# Fitting a nanobody to the sheet of CdiIo1

An aspartate sat at the heart of the binding site on CdiIo1, a protein from Pseudomonadota, on a β-sheet face that mixed charged side chains with leucines and aromatic rings. A nanobody was varied against this site, each mutant being compared with its parent, the best design up to that point. All structures and binding changes here were predicted by computer, not measured.

Target sequence: MFDFEDEKPICLELCCLDRSNSPPAVIVKNPVWESISEGIRKVYKFGGFVRLSVNEPQSSLVRELSMDSLPGRFKLAVLTSSPNPKEEYLEWWESGGSHFRGGVRFGDDEFDSRAVCADISIAEAVFKELYETGGLDVGLAQMRSPWNPKL

Starting nanobody: QLQLQESGPGLVKPSETLSLTCTVSGGLFWLLSIYWGWIRQPPGKGLEWIGDILVNGRTKYNPSLENRVTISVDTSKNQFSLKLSSVTAADTAVYYCARGNVYGPGGLLGGVRGQGTLVTVSS

Predicted starting complex, target first:
């Protein structure tokens, strides 16, 4: 049983656009998990985005977690407050021994196929960690900076 | 397919605010891995990065301009904008809106950009 008097204040904000809807993105301050989870399921099915931002504390490294989705596939990204420009934007990659298999189209762009995920449970786990802790530790271990090598 | 179109006044008086809008057609405007921004080319000079914005509102500005520049985004209209305050003749340039991604070579300069619009600062 958690001792609520020992918890630090964590203020989150959900911004979600489900492409099955006409209205602008829905913004919810201090969302409950069910709102986040519903957003994830809807954008996984229809496309769109789910973004969970850390409004407080301002000192947190993770500023925003985003799921950018087309139907059945998505990218996860994290914006950080790191002073290192190479670490300001991190993105999920499949773990463990994966070989380059070429690019995949994602809208008008092509990305390494290893940076595009189809397993909704991965998105749910990363969002759940941010929701519960106000940060990412396990989730960041699966993230990397997408370096653009000099030619 | 993907197209960027600059719009706004071509003539601005000194001390006033230069205001431009970029309208984006095609593509996935809402992707967080994409940044949108402004570059300019003064007459006889090279390209100068002004700043960029992610669709979540996070901005970065050229330090030499940051006290006068504001970039904003409106995802409902597929638009982003530039405001540059307190202009002088040194701000006369062709202004381009542009799109880059975190993988692209050369950042915003290496991405897709509009045709450009000349803005002249003159009395």
């Amino acid at each position: 049983m958690f001792d609520f008097e020992d918890e630090k204040p964590i203020c989150l904000e959900l911004c979600c656009l489900d492409r099955s809807n006409s209205p602008p993105a829905v913004i919810v301050k201090n969302p409950v998990w069910e709102s986040i989870s519903e957003g994830i399921r809807k954008v996984y099915k229809f496309g769109g985005f789910v973004r969970l931002s850390v409004n407080e504390p301002q000192s947190s490294l993770v500023r925003e977690l985003s799921m950018d989705s087309l139907p059945g596939r998505f990218k996860l990204a994290v914006l950080t407050s790191s002073p290192n420009p190479k670490e300001e934007y991190l993105e999920w990659w499949e773990s463990g021994g994966s070989h380059f298999r070429g690019g995949v189209r994602f809208g008008d762009d092509e990305f390494d196929s290893r940076a595009v995920c189809a397993d909704i449970s991965i998105a749910e786990a990363v969002f759940k960690e941010l929701y519960e802790t106000g940060g990412l530790d396990v989730g960041l271990a699966q993230m990397r900076s997408p370096w653009n090598p000099k030619l | 397919q993907l197209q960027l179109q600059e719009s706004g006044p071509g003539l601005v008086k000194p001390s006033e605010t230069l205001s431009l809008t970029c309208t984006v057609s095609g593509g996935l405007f809402w992707l967080l891995s994409i940044y949108w921004g402004w570059i300019r080319q003064p007459p006889g000079k090279g390209l100068e990065w002004i700043g960029d914005i992610l669709v979540n509102g996070r901005t970065k500005y050229n330090p030499s301009l940051e006290n006068r520049v504001t970039i904003s985004v409106d995802t409902s209209k597929n638009q982003f904008s530039l405001k540059l305050s307190s202009v002088t003749a040194a701000d006369t340039a062709v202004y381009y809106c542009a799109r880059g991604n975190v993988y692209g070579p050369g950042g915003l300069l290496g991405g897709v950009r509009g045709q450009g619009t000349l803005v002249t600062v003159s009395s």

Numbering runs sequentially along each chain, not by an antibody scheme. The central aspartate, target Asp68, met CDR1, the first of the nanobody's three binding loops. CDR2 lay near target Glu64 and Glu88, and CDR3 near target Glu91 and Asp109.

## The target's acidic loop

The first mutant combined Asn101→Gly and Gly106→Ile in CDR3. Asn101 had only grazed target Asp109, and Gly106 had no consistent partner. With these substitutions, the nanobody was predicted to bind less avidly, so the parent stayed. The mutant could not be placed reliably on the target. Moving glycines in and out of a loop can alter its shape, but neither substitution was tested alone.

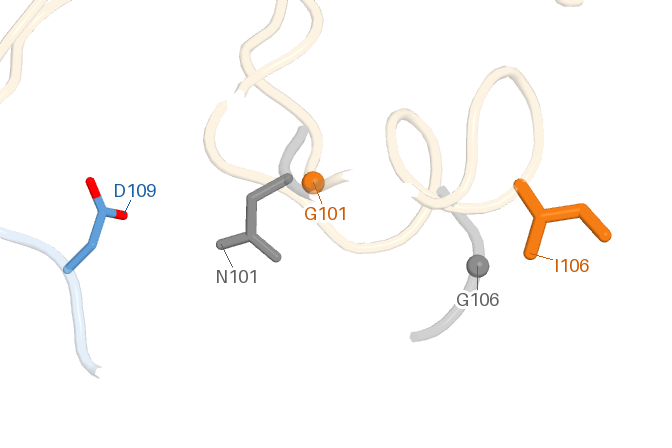
Asn101→Gly and Gly106→Ile with target Asp109, showing old side chains in gray, new ones in orange and target residues in blue. The close-ups each come from a single predicted structure, whose polar contacts are dashed; the discussion ignores those that don't recur across predictions.

Next came Gly27→Tyr with Lys60→Asn. The backbone of Gly27 had hydrogen-bonded to target Asp108, while Lys60 formed a salt bridge with target Glu88. With both made, binding was expected to be far poorer, and the pair was dropped. No dependable complex emerged. Asparagine cannot form a salt bridge, and tyrosine may have crowded the acidic loop, so either could have been responsible.

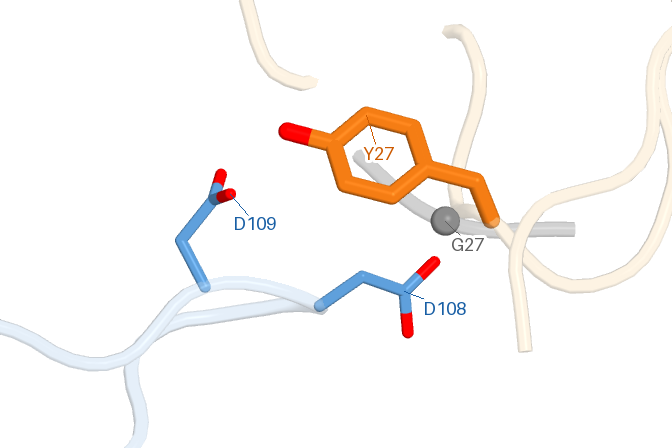
Gly27→Tyr beside target Asp108 and Asp109.

## CDR2 and the neighboring strands

Arg58→Asn replaced a CDR2 side chain that lay against target Glu88 and paired with its charge. The takeaway was that predicted binding deteriorated sharply, and arginine was kept. The mutant's position was uncertain, but losing a positive charge beside the glutamate was a plausible cause.

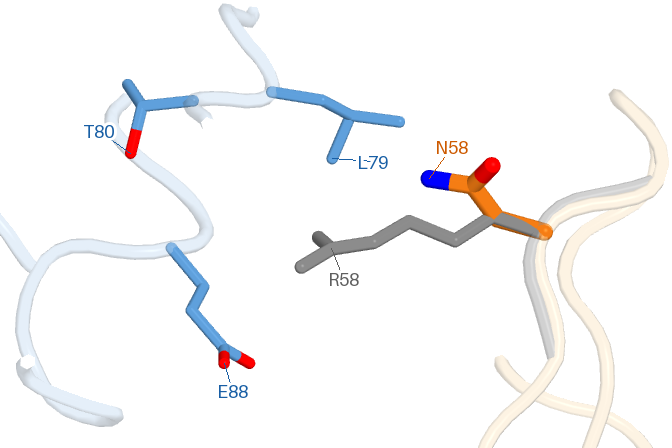
Arg58→Asn laid onto the parent's pose, with target Leu79, Thr80 and Glu88.

Leu32→Phe was then paired with Arg58→Gly. Leu32 had rested on target Arg51, Ser66 and Leu79, its backbone bonded to Asp68, while Arg58 engaged target Glu88. For this mutant, computed affinity declined steeply, and the parent remained. No binding mode was well defined. Since replacing Arg58 alone had already been costly, the result said little about phenylalanine.

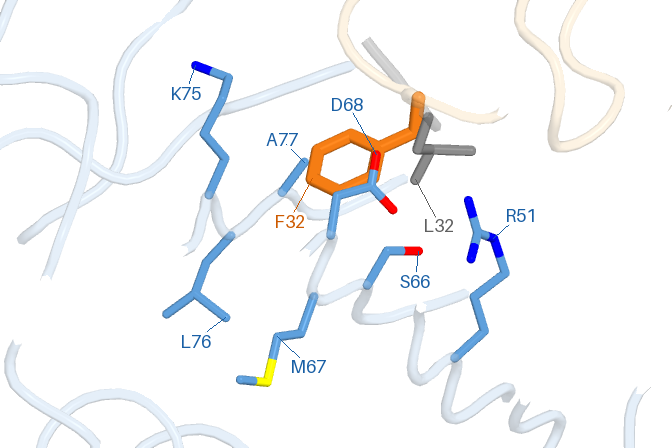
Leu32→Phe among target Arg51, Ser66, Asp68 and Ala77.

Val55→Thr exchanged a methyl group for a hydroxyl on a CDR2 residue that just brushed target Arg51. The predicted effect on binding was strongly favorable, and this mutant became the parent. Thr55 hydrogen-bonded to that arginine. Binder Trp30 also gained a hydrogen bond to the backbone of target Gly48, and Thr75 in the nanobody framework met target Phe49. Threonine probably helped by giving the arginine a polar partner while preserving valine's size and branching.

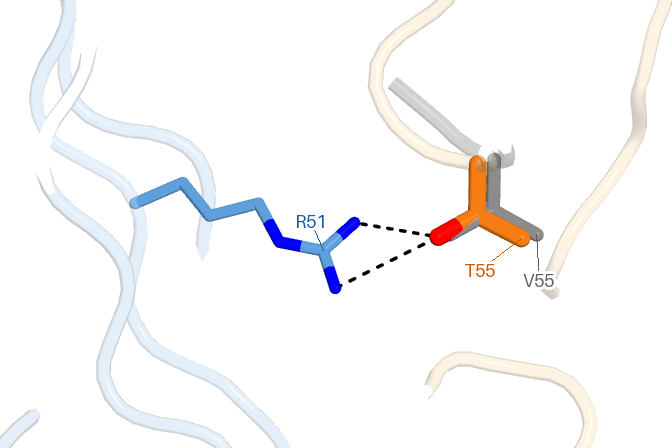
Val55→Thr next to target Arg51.

## CDR1 and CDR3 on the flanks of the site

Gly26→Arg and Arg99→Tyr were made together. Gly26 had lightly touched target Asp108, and Arg99 had formed a salt bridge with target Asp109. Modelling suggested much poorer binding, and neither was retained. With no trustworthy structure, the lost salt bridge was a reasonable suspect, although a bulky residue in place of Gly26 could also have disturbed CDR1.

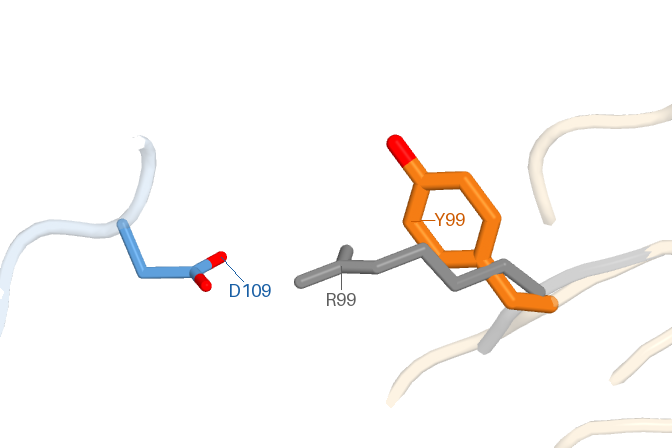
Arg99→Tyr laid onto the parent's pose, with target Asp109.

Trp30→Tyr changed a CDR1 ring that covered target Arg19, Gly48, Phe49 and Asp68 and hydrogen-bonded to the Gly48 backbone. With tyrosine, the nanobody was predicted to bind much as before, so tryptophan stayed. Tyr30 preserved these contacts and added a hydrogen bond to the backbone of target Ser69, while binder Thr55 gained a backbone bond to target Arg51. One aromatic ring apparently served as well as another, and the extra bonds brought no clear benefit.

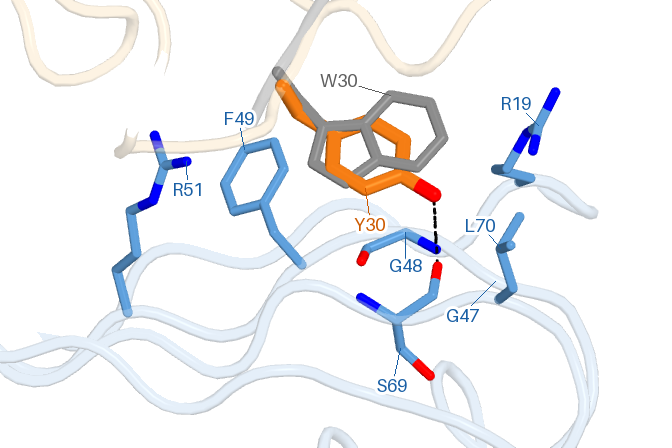
Trp30→Tyr with target Arg19, Gly48, Phe49, Arg51 and Ser69.

Tyr103→Asp altered a CDR3 residue that hydrogen-bonded to target Glu91 and nestled against Phe111 and Pro146. Once it was made, binding was expected to be poorer, and the parent was kept. Asp103 lost the ring's packing and put a negative charge near target Glu91. Elsewhere, the recently gained contacts of binder Trp30 and Thr75 disappeared, and binder Ser33 traded target Tyr89 for Phe111. Repulsion and lost packing probably both contributed.

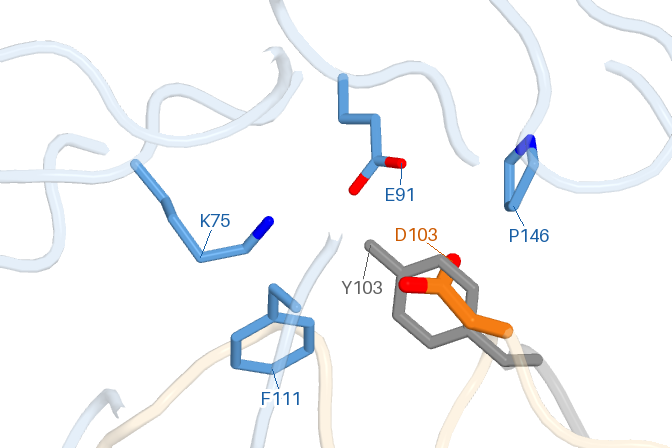
Tyr103→Asp with target Lys75, Glu91, Phe111 and Pro146.

## Across the sheet face

Leu54→Arg replaced a CDR2 residue that leaned on target Leu79. Here the takeaway was that predicted binding improved, and Arg54 was carried forward. It still lay against the same leucine, as arginine's long hydrocarbon stem allows. Binder Leu32 picked up contact with target Ser66, while binder Trp30 lost its bond to target Gly48. These contacts did not explain the gain. Positive charge may have suited the acidic surroundings, but no new salt bridge appeared.

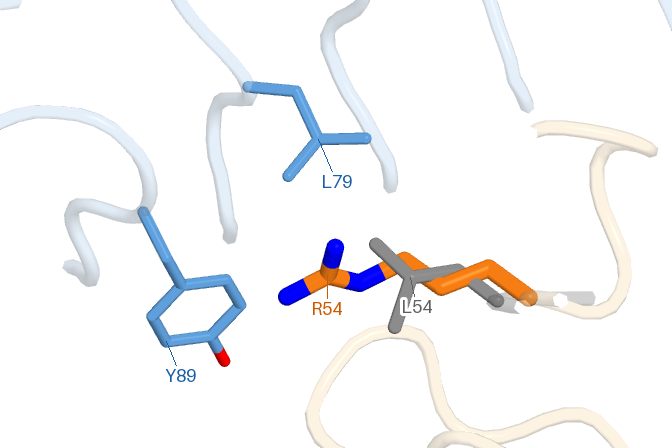
Leu54→Arg near target Leu79 and Tyr89.

Trp30→Lys revisited the ring lying over target Arg19, Gly48, Phe49 and Asp68, whose residue also made a backbone hydrogen bond to target Arg51. For this mutant, modelled affinity fell sharply, and tryptophan was retained. The complex was too uncertain to interpret. A flexible, charged lysine was probably a poor fit for a phenylalanine patch bordered by arginines.

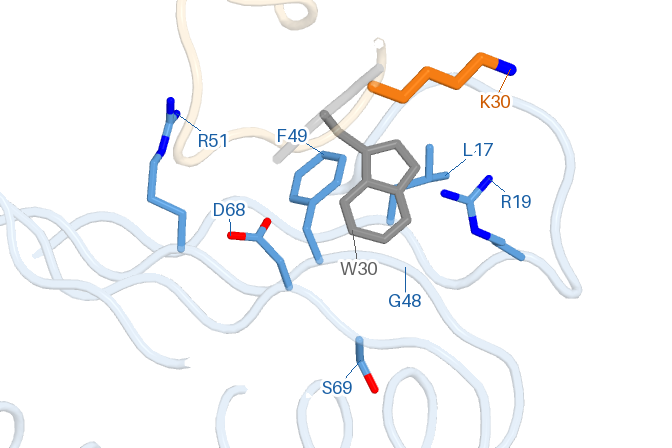
Trp30→Lys with target Leu17, Arg19, Phe49, Arg51 and Asp68.

Leu32→Tyr came with Gly104→Glu. In this parent, Leu32 touched target Ser66, Ala77, Leu79 and Tyr89, whereas Gly104 only skimmed target Trp147. The pair's computed effect on binding was favorable, and both entered the parent. Tyr32 kept the leucine's contacts, including the backbone bond to target Asp68, extended to target Arg51 and Val78, and hydrogen-bonded to target Glu64. Glu104 remained marginal, although binder Pro105 now met target Trp147, and binder Leu31 exchanged target Phe106 for Asp109. A ring spanning the strands with its hydroxyl anchored was the likelier source of the gain, but no mutant separated the two substitutions.

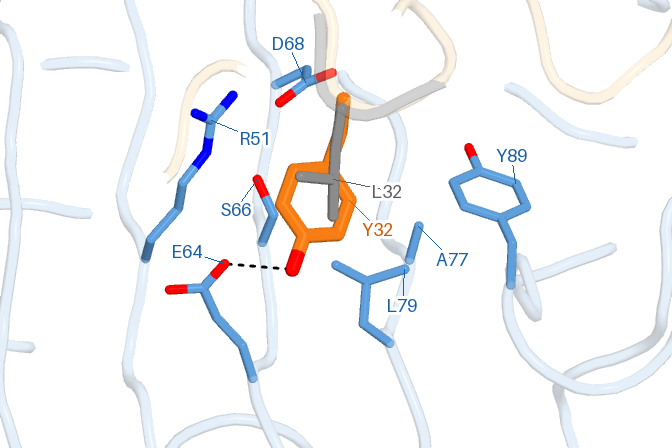
Leu32→Tyr among target Arg51, Glu64, Ser66, Asp68, Ala77, Leu79 and Tyr89.

## CDR1 around target Asp68

Leu31→Pro changed a residue tucked against target Asp68, Asp109 and Phe111. Modelling suggested far poorer binding, so leucine stayed. Pro31 kept only a glancing contact with target Asp68, and the nanobody shifted. Binder Leu28 took over from Gly27 in bonding to target Asp108 but left target Phe106. Binder Phe29 moved onto target Asp68 and Leu70, and binder Trp30 left target Arg19. Proline's short ring and constrained backbone probably both removed packing and reshaped the loop.

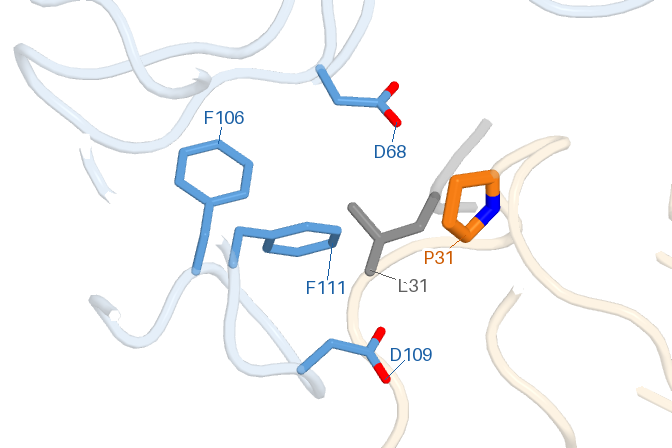
Leu31→Pro with target Asp68, Phe106, Asp109 and Phe111.

Trp30→Leu put a smaller, aliphatic side chain where the ring touched target Arg19, Gly48, Phe49 and Asp68. With leucine, the nanobody was predicted to bind about as avidly as before, and the parent was unchanged. Leu30 retained only the packing against target Phe49 and the backbone bond to target Arg51. Taken with the tyrosine and lysine mutants, this implied that hydrophobic cover for the phenylalanine mattered more than size or aromaticity.

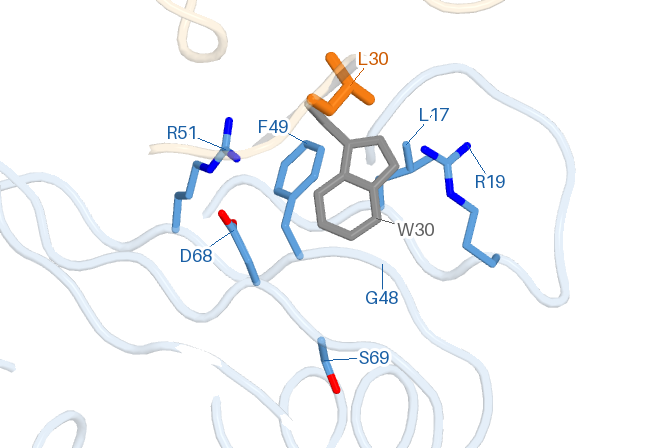
Trp30→Leu with target Arg19, Gly48, Phe49, Arg51 and Asp68.

Tyr32→Gly was combined with Ser33→Met. Tyr32 had stretched across the sheet to target Glu64, and Ser33 had touched target Tyr89. With both made, binding was expected to be poorer, and the pair was discarded. Gly32 kept only its backbone bond to target Asp68. Met33 made another to that aspartate and settled against target Phe106 and Phe111. The nanobody shifted, its Trp30 leaving target Phe49 and its Leu28 again replacing Gly27 at target Asp108. The methionine's contacts may have failed to offset the missing ring, or may themselves have displaced the loop.

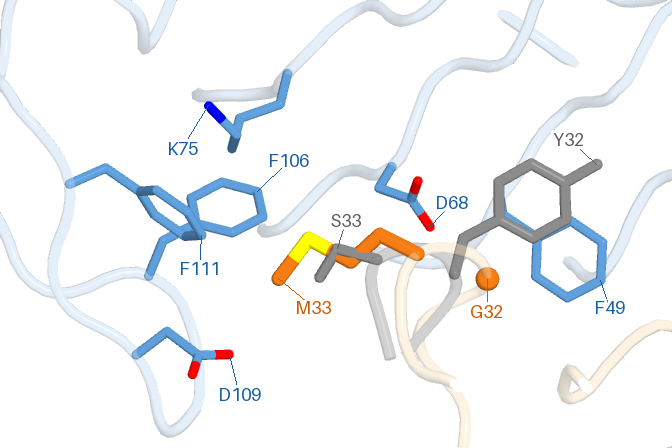
Tyr32→Gly and Ser33→Met, with the parent laid onto the new pose, near target Phe49, Asp68, Phe106 and Phe111.

## Around target Phe111

Tyr103→Arg replaced the ring that bonded to target Glu91 and rested on Phe111 and Pro146. The takeaway was that predicted binding held steady, so tyrosine remained. Arg103 still touched target Phe111 and Pro146 and formed a salt bridge with Glu91, but it also approached the positive target Lys75. A few CDR1 contacts rearranged. Attraction and repulsion may have roughly cancelled, and unlike aspartate, arginine was long enough to preserve the packing.

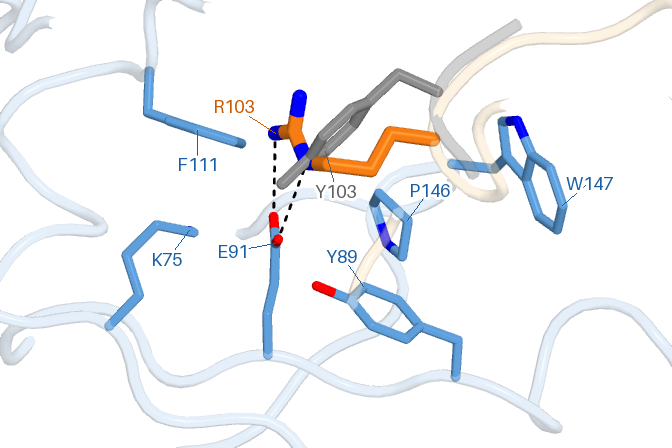
Tyr103→Arg with target Lys75, Glu91, Phe111 and Pro146.

Leu31→Tyr enlarged the side chain lying against target Asp68, Asp109 and Phe111. For this mutant, computed affinity declined greatly, and leucine was kept. Tyr31 lay on target Phe106 and Gly107 instead. Binder Gly27, Leu28 and Trp30 lost their respective contacts with target Asp108, Phe106 and Arg19. The ring seemed too large for leucine's niche and, like proline, appeared to unsettle its CDR1 neighbors.

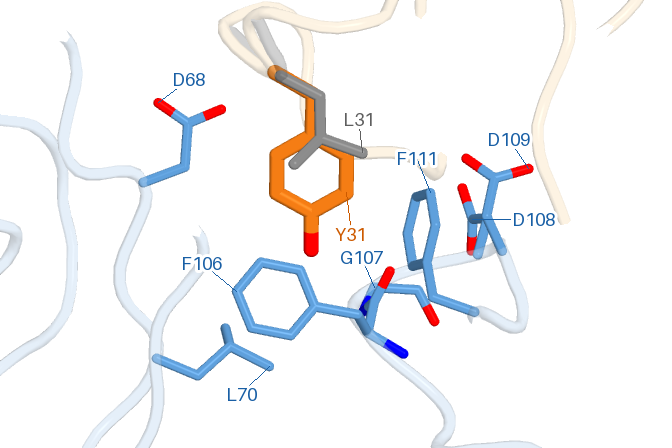
Leu31→Tyr with target Asp68, Phe106, Gly107, Asp109 and Phe111.

## The interface as a whole

The best design carried Leu32→Tyr, Leu54→Arg, Val55→Thr and Gly104→Glu. It was predicted to bind far better than the starting nanobody, through a confidently modelled interface.

Final nanobody: QLQLQESGPGLVKPSETLSLTCTVSGGLFWLYSIYWGWIRQPPGKGLEWIGDIRTNGRTKYNPSLENRVTISVDTSKNQFSLKLSSVTAADTAVYYCARGNVYEPGGLLGGVRGQGTLVTVSS

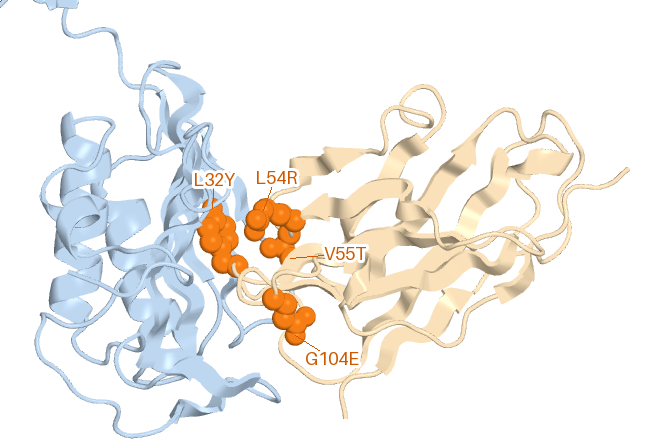
The whole final complex, with the target in pale blue, the nanobody in pale orange and side chains that differ from the start as orange spheres.

The predictions favored a binder with CDR1 laid across the sheet, held by backbone hydrogen bonds to target Arg51, Asp68 and Asp108. Binder position 30 accepted tryptophan, tyrosine or leucine over target Phe49, but not lysine. Position 31 preferred leucine to both proline and tyrosine. Position 32 did best with a tyrosine reaching target Glu64, although that gain came together with binder Glu104.

Around this core, the predictions favored complementary polar groups. The largest gain came from a small hydroxyl-bearing residue at binder position 55 facing target Arg51, and arginine also helped at position 54. Position 103 called for a large side chain able to pair with target Glu91, such as tyrosine or arginine, while aspartate was disfavored.

Finally, the predictions favored keeping the binder's Arg58, Lys60 and Arg99, which initially faced target Glu88 and Asp109. Only Arg58 was replaced alone, and in the final model it lay near target Arg63 without its original salt bridge, so its role there was uncertain. Even so, every mutant that removed one of these positive charges was predicted to bind far worse.